The target is a bacterial DUF4258 domain-containing protein.

Target sequence: MYSAVLQRVRQKVRAGIYHLTQHAIEEMNHDDFFVEDLEHGIFSGKITERQKDLVTGEWKYVIIGNSTQKHKQIGVVLKEKHNVIIITVFWKVSK

Starting minibinder sequence: MTAVERFIKEEYELAQEYIEKAKRLEELEENERRQIVQVLRFVIYAVQGELREDVSEEERKKLKEFLEFLEKKYKEIKKRAEKIDKERRALQ

Folding the sequences together gives this model.
Amino acid sequence: MYSAVLQRVRQKVRAGIYHLTQHAIEEMNHDDFFVEDLEHGIFSGKITERQKDLVTGEWKYVIIGNSTQKHKQIGVVLKEKHNVIIITVFWKVSK
Amino acid sequence: MTAVERFIKEEYELAQEYIEKAKRLEELEENERRQIVQVLRFVIYAVQGELREDVSEEERKKLKEFLEFLEKKYKEIKKRAEKIDKERRALQ
């Protein structure tokens, strides 16, 4: 359902047309999550849902993607505007 | 304070935190050096994003000056970090 959004997000991420909130940066540093992990998750993943940002009314998209670690997936919450804005990054345990 | 001025202030404070840590790169772990380099790259991306917006000439000048500063620091710190990591891996 969200294939057009995912295509645009991937194109922008490939071009470096994205930035992270300070919160997302702090999460990456805390979990030793690196830019290669973030980008791999976006390029290998799928949008699994969208969430309404109750403050702005804008849609946020949740991507779940693959990890190089056998039992972990990568979760990314982002908005697609002129730039892609990375709001949250997290490890998801896969069983 | 304008929205662009606030943006620059916040991104500068973040960048300066990591630039300060970079004064002692050799005292850090490899992942910590990698974190410094990637944060500076993320700040550069954010400033480039602001430059893609419809900003005033004055705002564009401020953003370009900030970007020039960031790119200079990023290149210097990345080069130093890569040299340290290469030398230490050769000793393993």

However plausible they look, the structures and binding effects described here are all predictions, not measurements.

## Design 1: positions 31 and 38

The starting binder, our first parent, receives two swaps: asparagine 31 to leucine and glutamine 38 to methionine. Both old residues touch target Phe34, and Gln38 also hydrogen-bonds to the backbone of target Phe33 and Val35. Predicted affinity turns out far lower, and the parent stays. No reliable binding pose emerges. Methionine probably cannot replace those hydrogen bonds, but the effects of the swaps are not separated.

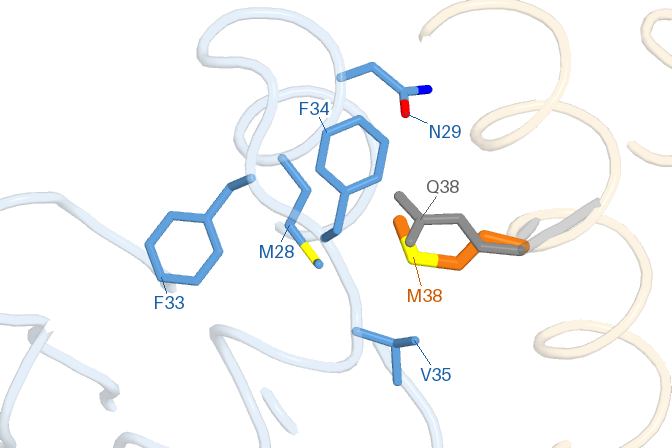
Glutamine 38 (gray) to methionine (orange), overlaid on the parent's pose, with target Met28, Asn29, Phe33, Phe34 and Val35 (blue). Only one of the repeated predictions is pictured each time, with dashes for its possible hydrogen bonds; some don't hold up in repeat predictions, and the text doesn't count them.

## Design 2: position 38

Glutamine 38 to histidine changes only the residue that bonds to the backbone of target Phe33 and Val35. When this swap enters the parent, predicted binding is greatly weakened, so it is dropped. The binder cannot be placed with confidence. Histidine can form hydrogen bonds, but its ring likely holds the donor and acceptor in unsuitable places.

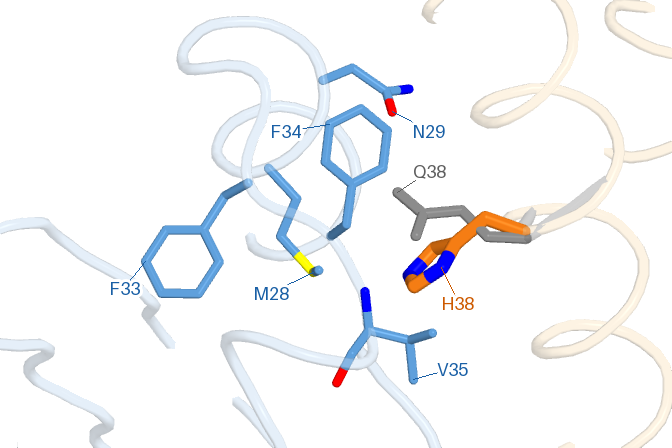
Glutamine 38 to histidine, overlaid on the parent's pose, near target Phe33, Phe34 and Val35.

## Design 3: position 45

Tyrosine 45 to histidine replaces a ring that rests against target Tyr18. For predicted binding, the swap is neutral, and the parent is kept. Histidine meets the same target residue, so a smaller ring apparently serves about as well.

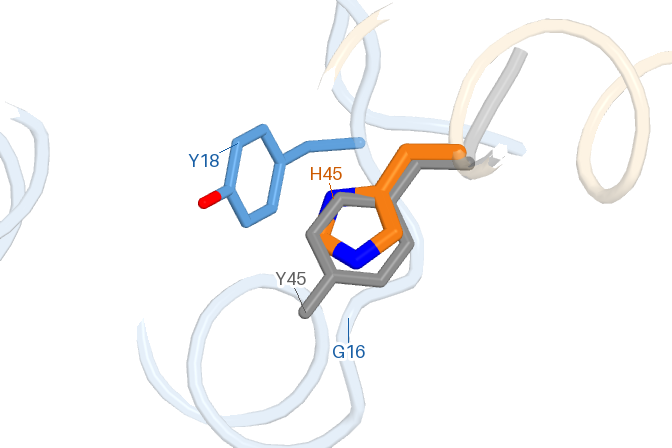
Tyrosine 45 to histidine, with target Gly16 and Tyr18.

## Design 4: position 38

Glutamine 38 to tyrosine puts an aromatic ring where the amide meets the target backbone around Phe34. Against the parent, this variant's computed binding is judged much worse, and Gln38 stays. There is no dependable pose to inspect, but tyrosine is probably too bulky to reproduce the amide's close approach.

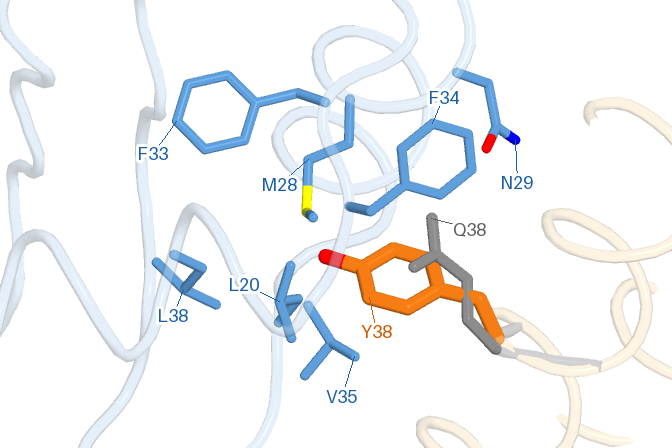
Glutamine 38 to tyrosine, overlaid on the parent's pose, with target residues including Met28, Phe33, Phe34 and Val35.

## Design 5: position 52

Arginine 52 to aspartate replaces a residue that lies against target Ile17 and hydrogen-bonds to target Asn83. Modelled affinity comes out far lower, so Arg52 is retained. The variant finds no convincing pose. Aspartate is likely too short to reach these partners, and the reversed charge may also matter.

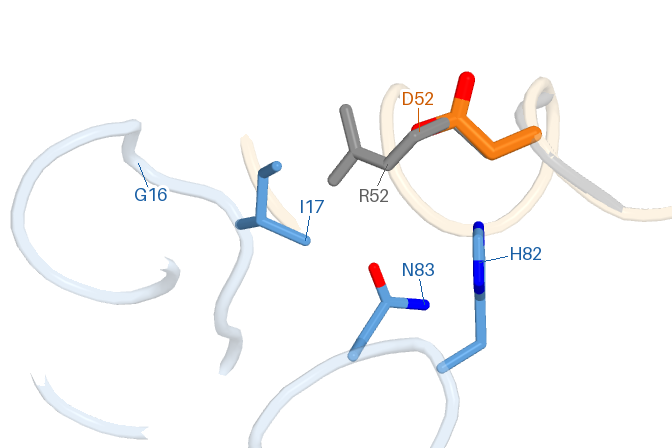
Arginine 52 to aspartate, overlaid on the parent's pose, with target Gly16, Ile17, His82 and Asn83.

## Design 6: position 14

Leucine 14 to phenylalanine alters the binder's first helix where it touches target Gln22. With this swap in place, predicted binding improves, and the design becomes the parent. Phe14 keeps that contact and extends to target Ile25 and Glu26, while binder Glu11 gains a hydrogen bond to target Gln22. The broader ring probably helps by covering more of the target helix.

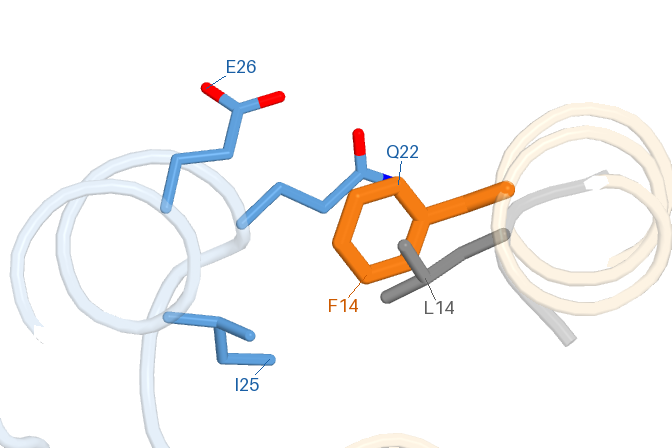
Leucine 14 to phenylalanine, with target Gln22, Ile25 and Glu26.

## Design 7: positions 11 and 35

This design combines glutamate 11 to tryptophan with glutamine 35 to lysine. Glu11 hydrogen-bonds to target Gln22. Gln35, on the binder's second helix, touches target Asn29 and Phe34 and hydrogen-bonds to target Asp32 and the Asn29 backbone. For predicted binding, the pair is highly beneficial, and both swaps carry forward.

Trp11 lies against target Gln22 and Ile25. Lys35 keeps the contacts with target Asn29 and Phe34 and now meets Asp32 through packing and a salt bridge. Binder Asn31 and Ala46 loosen from target Phe34 and His19, respectively. Added burial and charge pairing could both contribute, and this design cannot divide the credit.

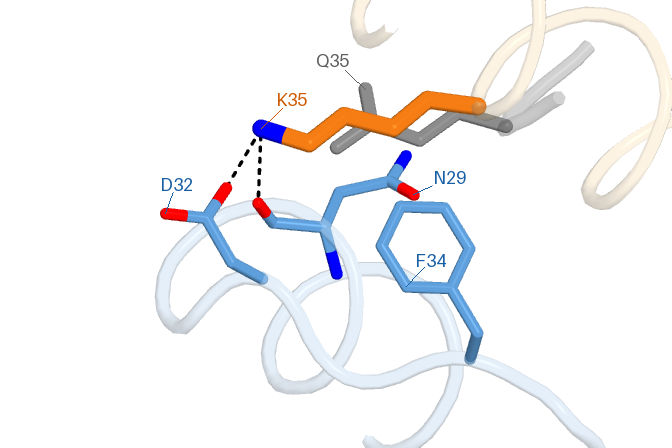
Glutamine 35 to lysine, with target Asn29, Asp32 and Phe34.

## Design 8: position 35

Lysine 35 to valine replaces the residue that pairs with target Asp32 and bonds to the target backbone at Asn29. The variant's modelled binding is judged worse than the parent's, so Lys35 stays. Valine still touches target Asn29 and Phe34 but loses the polar interactions, which likely explains the drop. Elsewhere, binder Ala46 regains target His19, and the backbone of binder Gly49 replaces binder Glu53 in bonding to target Asn83.

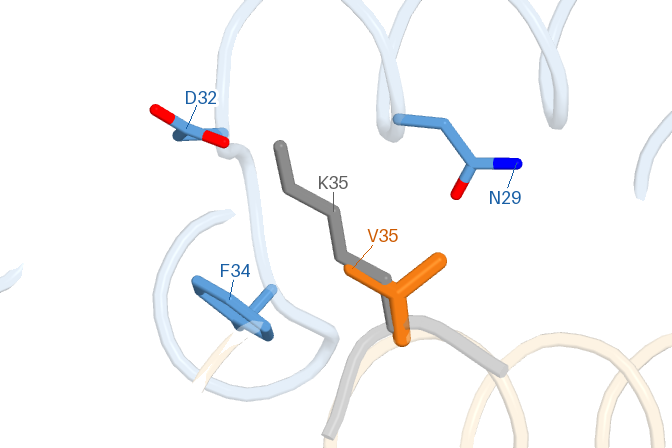
Lysine 35 to valine, with target Asn29, Asp32 and Phe34.

## Design 9: position 45

Tyrosine 45 to methionine removes a ring that, in this parent, leans on target His19. Predicted affinity following the swap turns out higher, making this the new parent. Met45 settles against target Tyr18, and the binder's Gly49 backbone bonds to target Asn83. Tyrosine and histidine also reach target Tyr18 in earlier designs, so the advantage may lie in how a flexible, nonpolar chain fits against it.

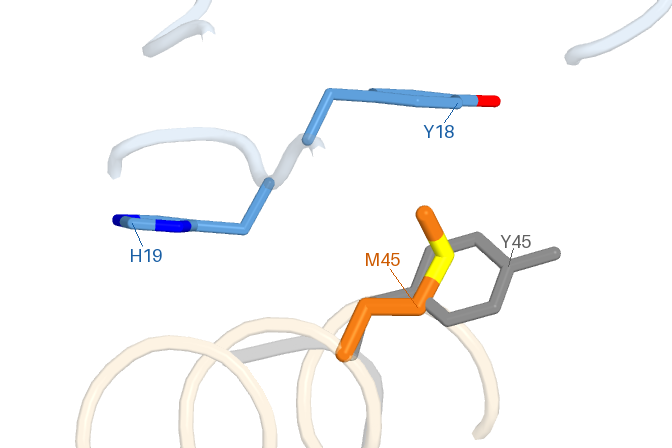
Tyrosine 45 to methionine, with target Tyr18 and His19.

## Design 10: positions 14 and 38

The swaps are phenylalanine 14 to methionine and glutamine 38 to isoleucine. Phe14 covers target Gln22, Ile25 and Glu26, while Gln38 bonds to the backbone of target Phe33 and Val35. When both are introduced, predicted binding is severely weakened, and neither is kept.

Met14 retains the ring's partners, but Ile38 makes no lasting contact. Binder Arg34 loses its salt bridge to target Glu36, and binder Lys35 its packing against target Asp32 and Phe34. Losing Gln38 is the likelier cause, given designs 2 and 4, though neither swap is tested alone.

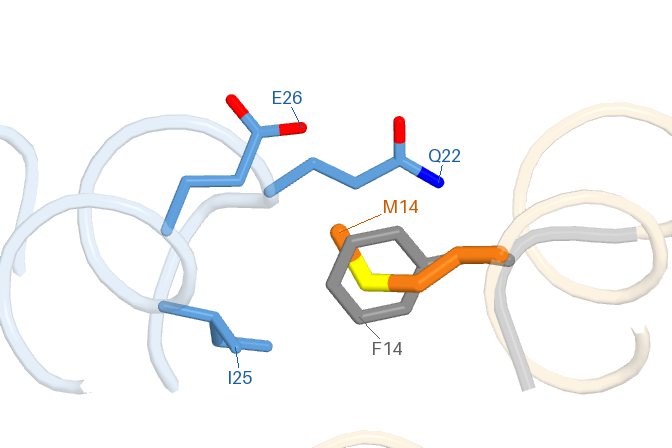
Phenylalanine 14 to methionine, with target Gln22, Ile25 and Glu26.

## Design 11: position 11

Tryptophan 11 to glutamate restores the starting residue where the indole now spans target Thr21, Gln22 and Ile25. For computed binding, the swap is detrimental, and Trp11 remains. Glutamate offers only a hydrogen bond to target Gln22. This isolates a contribution from tryptophan, probably through the surface it buries.

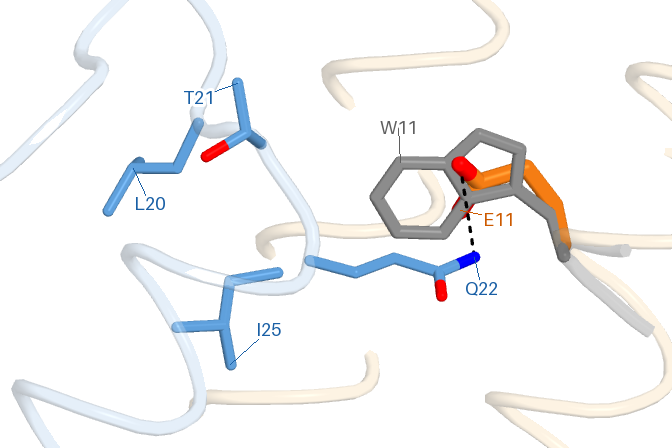
Tryptophan 11 to glutamate, with target Leu20, Thr21, Gln22 and Ile25.

## Design 12: position 14

Phenylalanine 14 to tyrosine adds a hydroxyl to the ring lying over target Gln22, Ile25 and Glu26. The variant's predicted binding is judged equivalent to the parent's, which leaves Phe14 in place. The packing persists, and binder Tyr14 and binder Tyr18 both gain hydrogen bonds to target Glu26. These may do little more than replace bonds to water.

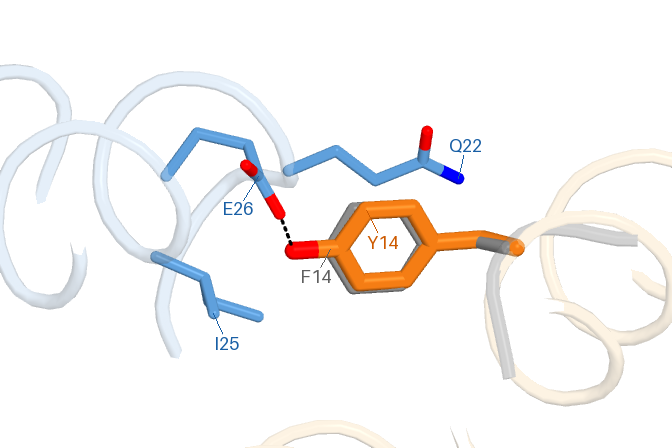
Phenylalanine 14 to tyrosine, with target Gln22, Ile25 and Glu26.

## Design 13: position 34

Arginine 34 to tryptophan replaces a binder residue that touches target Phe34 and forms a salt bridge with target Glu36. Expected affinity turns out about unchanged, and the parent stays. Tryptophan loses the salt bridge and only grazes target Phe34, suggesting that the arginine's contacts add little overall.

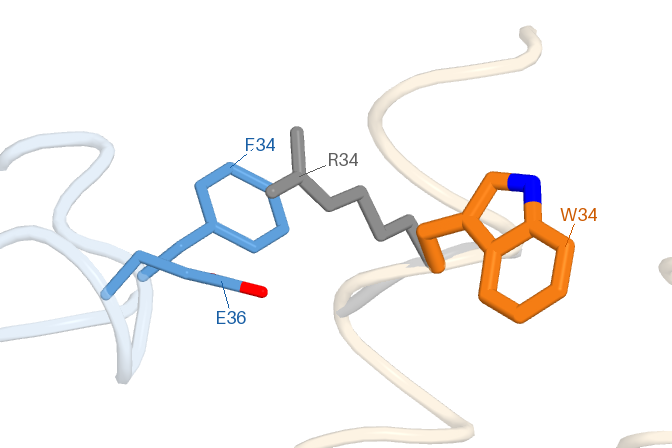
Arginine 34 to tryptophan, with target Phe34 and Glu36.

## Design 14: position 31

Asparagine 31 to lysine lengthens a side chain that only brushes target Asp32 and Phe34. When it is introduced, modelled binding is left essentially unchanged, so the swap is not adopted. Lys31 forms a salt bridge with target Asp32 and rests on target Phe34. Binder Lys35 already pairs with that aspartate, which may limit the value of another positive charge.

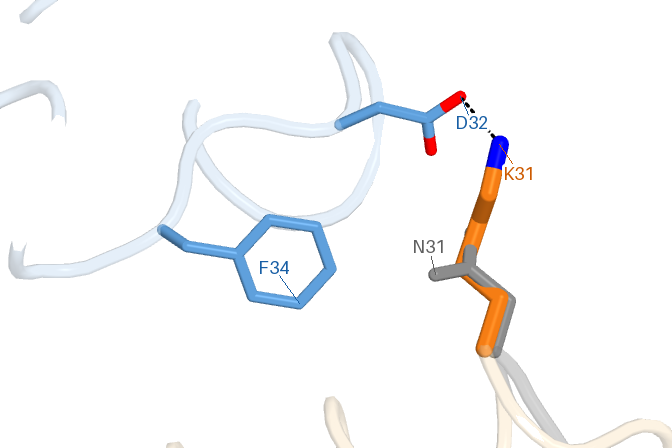
Asparagine 31 to lysine, with target Asp32 and Phe34.

## Design 15: position 53

Glutamate 53 to aspartate shortens a binder loop residue in glancing contact with target His82 and Asn83. The swap is predicted to be neutral for binding, and Glu53 is kept. Aspartate remains just as peripheral. The bond from the binder's Gly49 backbone to target Asn83 disappears, so it seems dispensable.

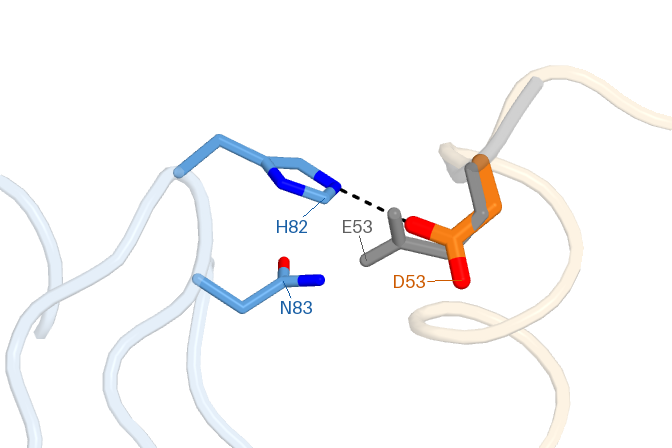
Glutamate 53 to aspartate, with target His82 and Asn83.

## Design 16: position 42

Phenylalanine 42 to isoleucine changes the residue seated among target Leu20, Ile25, Met28 and Val35. Compared with the parent, the variant's computed binding is judged worse, and Phe42 stays. Isoleucine loses target Met28 while keeping the other partners, so it probably underfills this hydrophobic patch. A new hydrogen bond from binder Asn31 to target Asp32 and packing of binder Gln38 against target Val35 do not compensate.

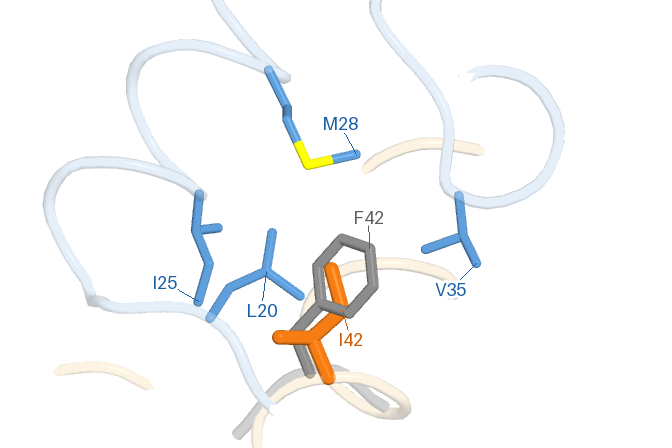
Phenylalanine 42 to isoleucine, with target Leu20, Ile25, Met28 and Val35.

## Design 17: positions 11 and 46

Tryptophan 11 to phenylalanine comes with alanine 46 to proline. Trp11 covers target Thr21, Gln22 and Ile25, whereas Ala46 scarcely reaches target His19. For predicted binding, the combination is strongly detrimental, and the parent is retained.

Phe11 touches only target Gln22, and binder Pro46 and Met45 both lean on target His19. The backbones of binder Glu10 and Gly49 lose their bonds to target Gln22 and Asn83, respectively. The smaller ring may bury too little, and proline may distort the second helix, so either or both could be responsible.

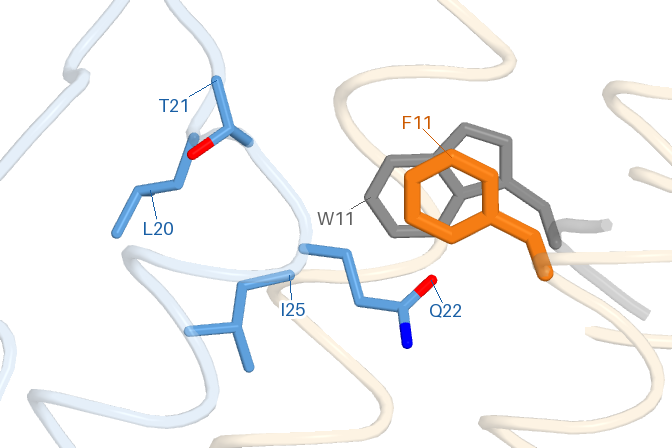
Tryptophan 11 to phenylalanine, with target Leu20, Thr21, Gln22 and Ile25.

## The resulting binder

Design 9 ranks best overall, with a confidently modelled interface and far better predicted binding than the start. It carries glutamate 11 to tryptophan, leucine 14 to phenylalanine, glutamine 35 to lysine and tyrosine 45 to methionine.

Final sequence: MTAVERFIKEWYEFAQEYIEKAKRLEELEENERRKIVQVLRFVIMAVQGELREDVSEEERKKLKEFLEFLEKKYKEIKKRAEKIDKERRALQ

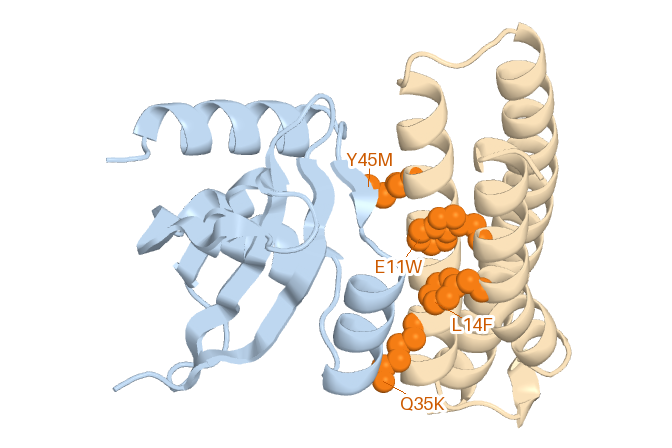
The whole final complex, with the target pale blue, the binder pale orange and side chains that differ from the start as orange spheres.

## What this target wants

The predictions favor large aromatic side chains around target Ile25. On the binder, that means tryptophan at 11, phenylalanine or tyrosine at 14, and phenylalanine at 42, where the ring also reaches target Leu20, Met28 and Val35. At 45, beside target Tyr18, they prefer methionine to tyrosine.

Among polar residues, they favor glutamine at 38 for the backbone of target Phe33 and Val35, lysine at 35 for target Asn29 and Asp32, and arginine at 52 for target Ile17 and Asn83. Binder positions 31, 34 and 53 tolerate the single swaps tried but gain nothing from them.

The predictions argue most strongly against replacing binder Gln38 or putting aspartate at 52. They also disfavor glutamate at 11, valine at 35 and isoleucine at 42. Proline at 46 is suspect within a helix, although it is only tested alongside another swap.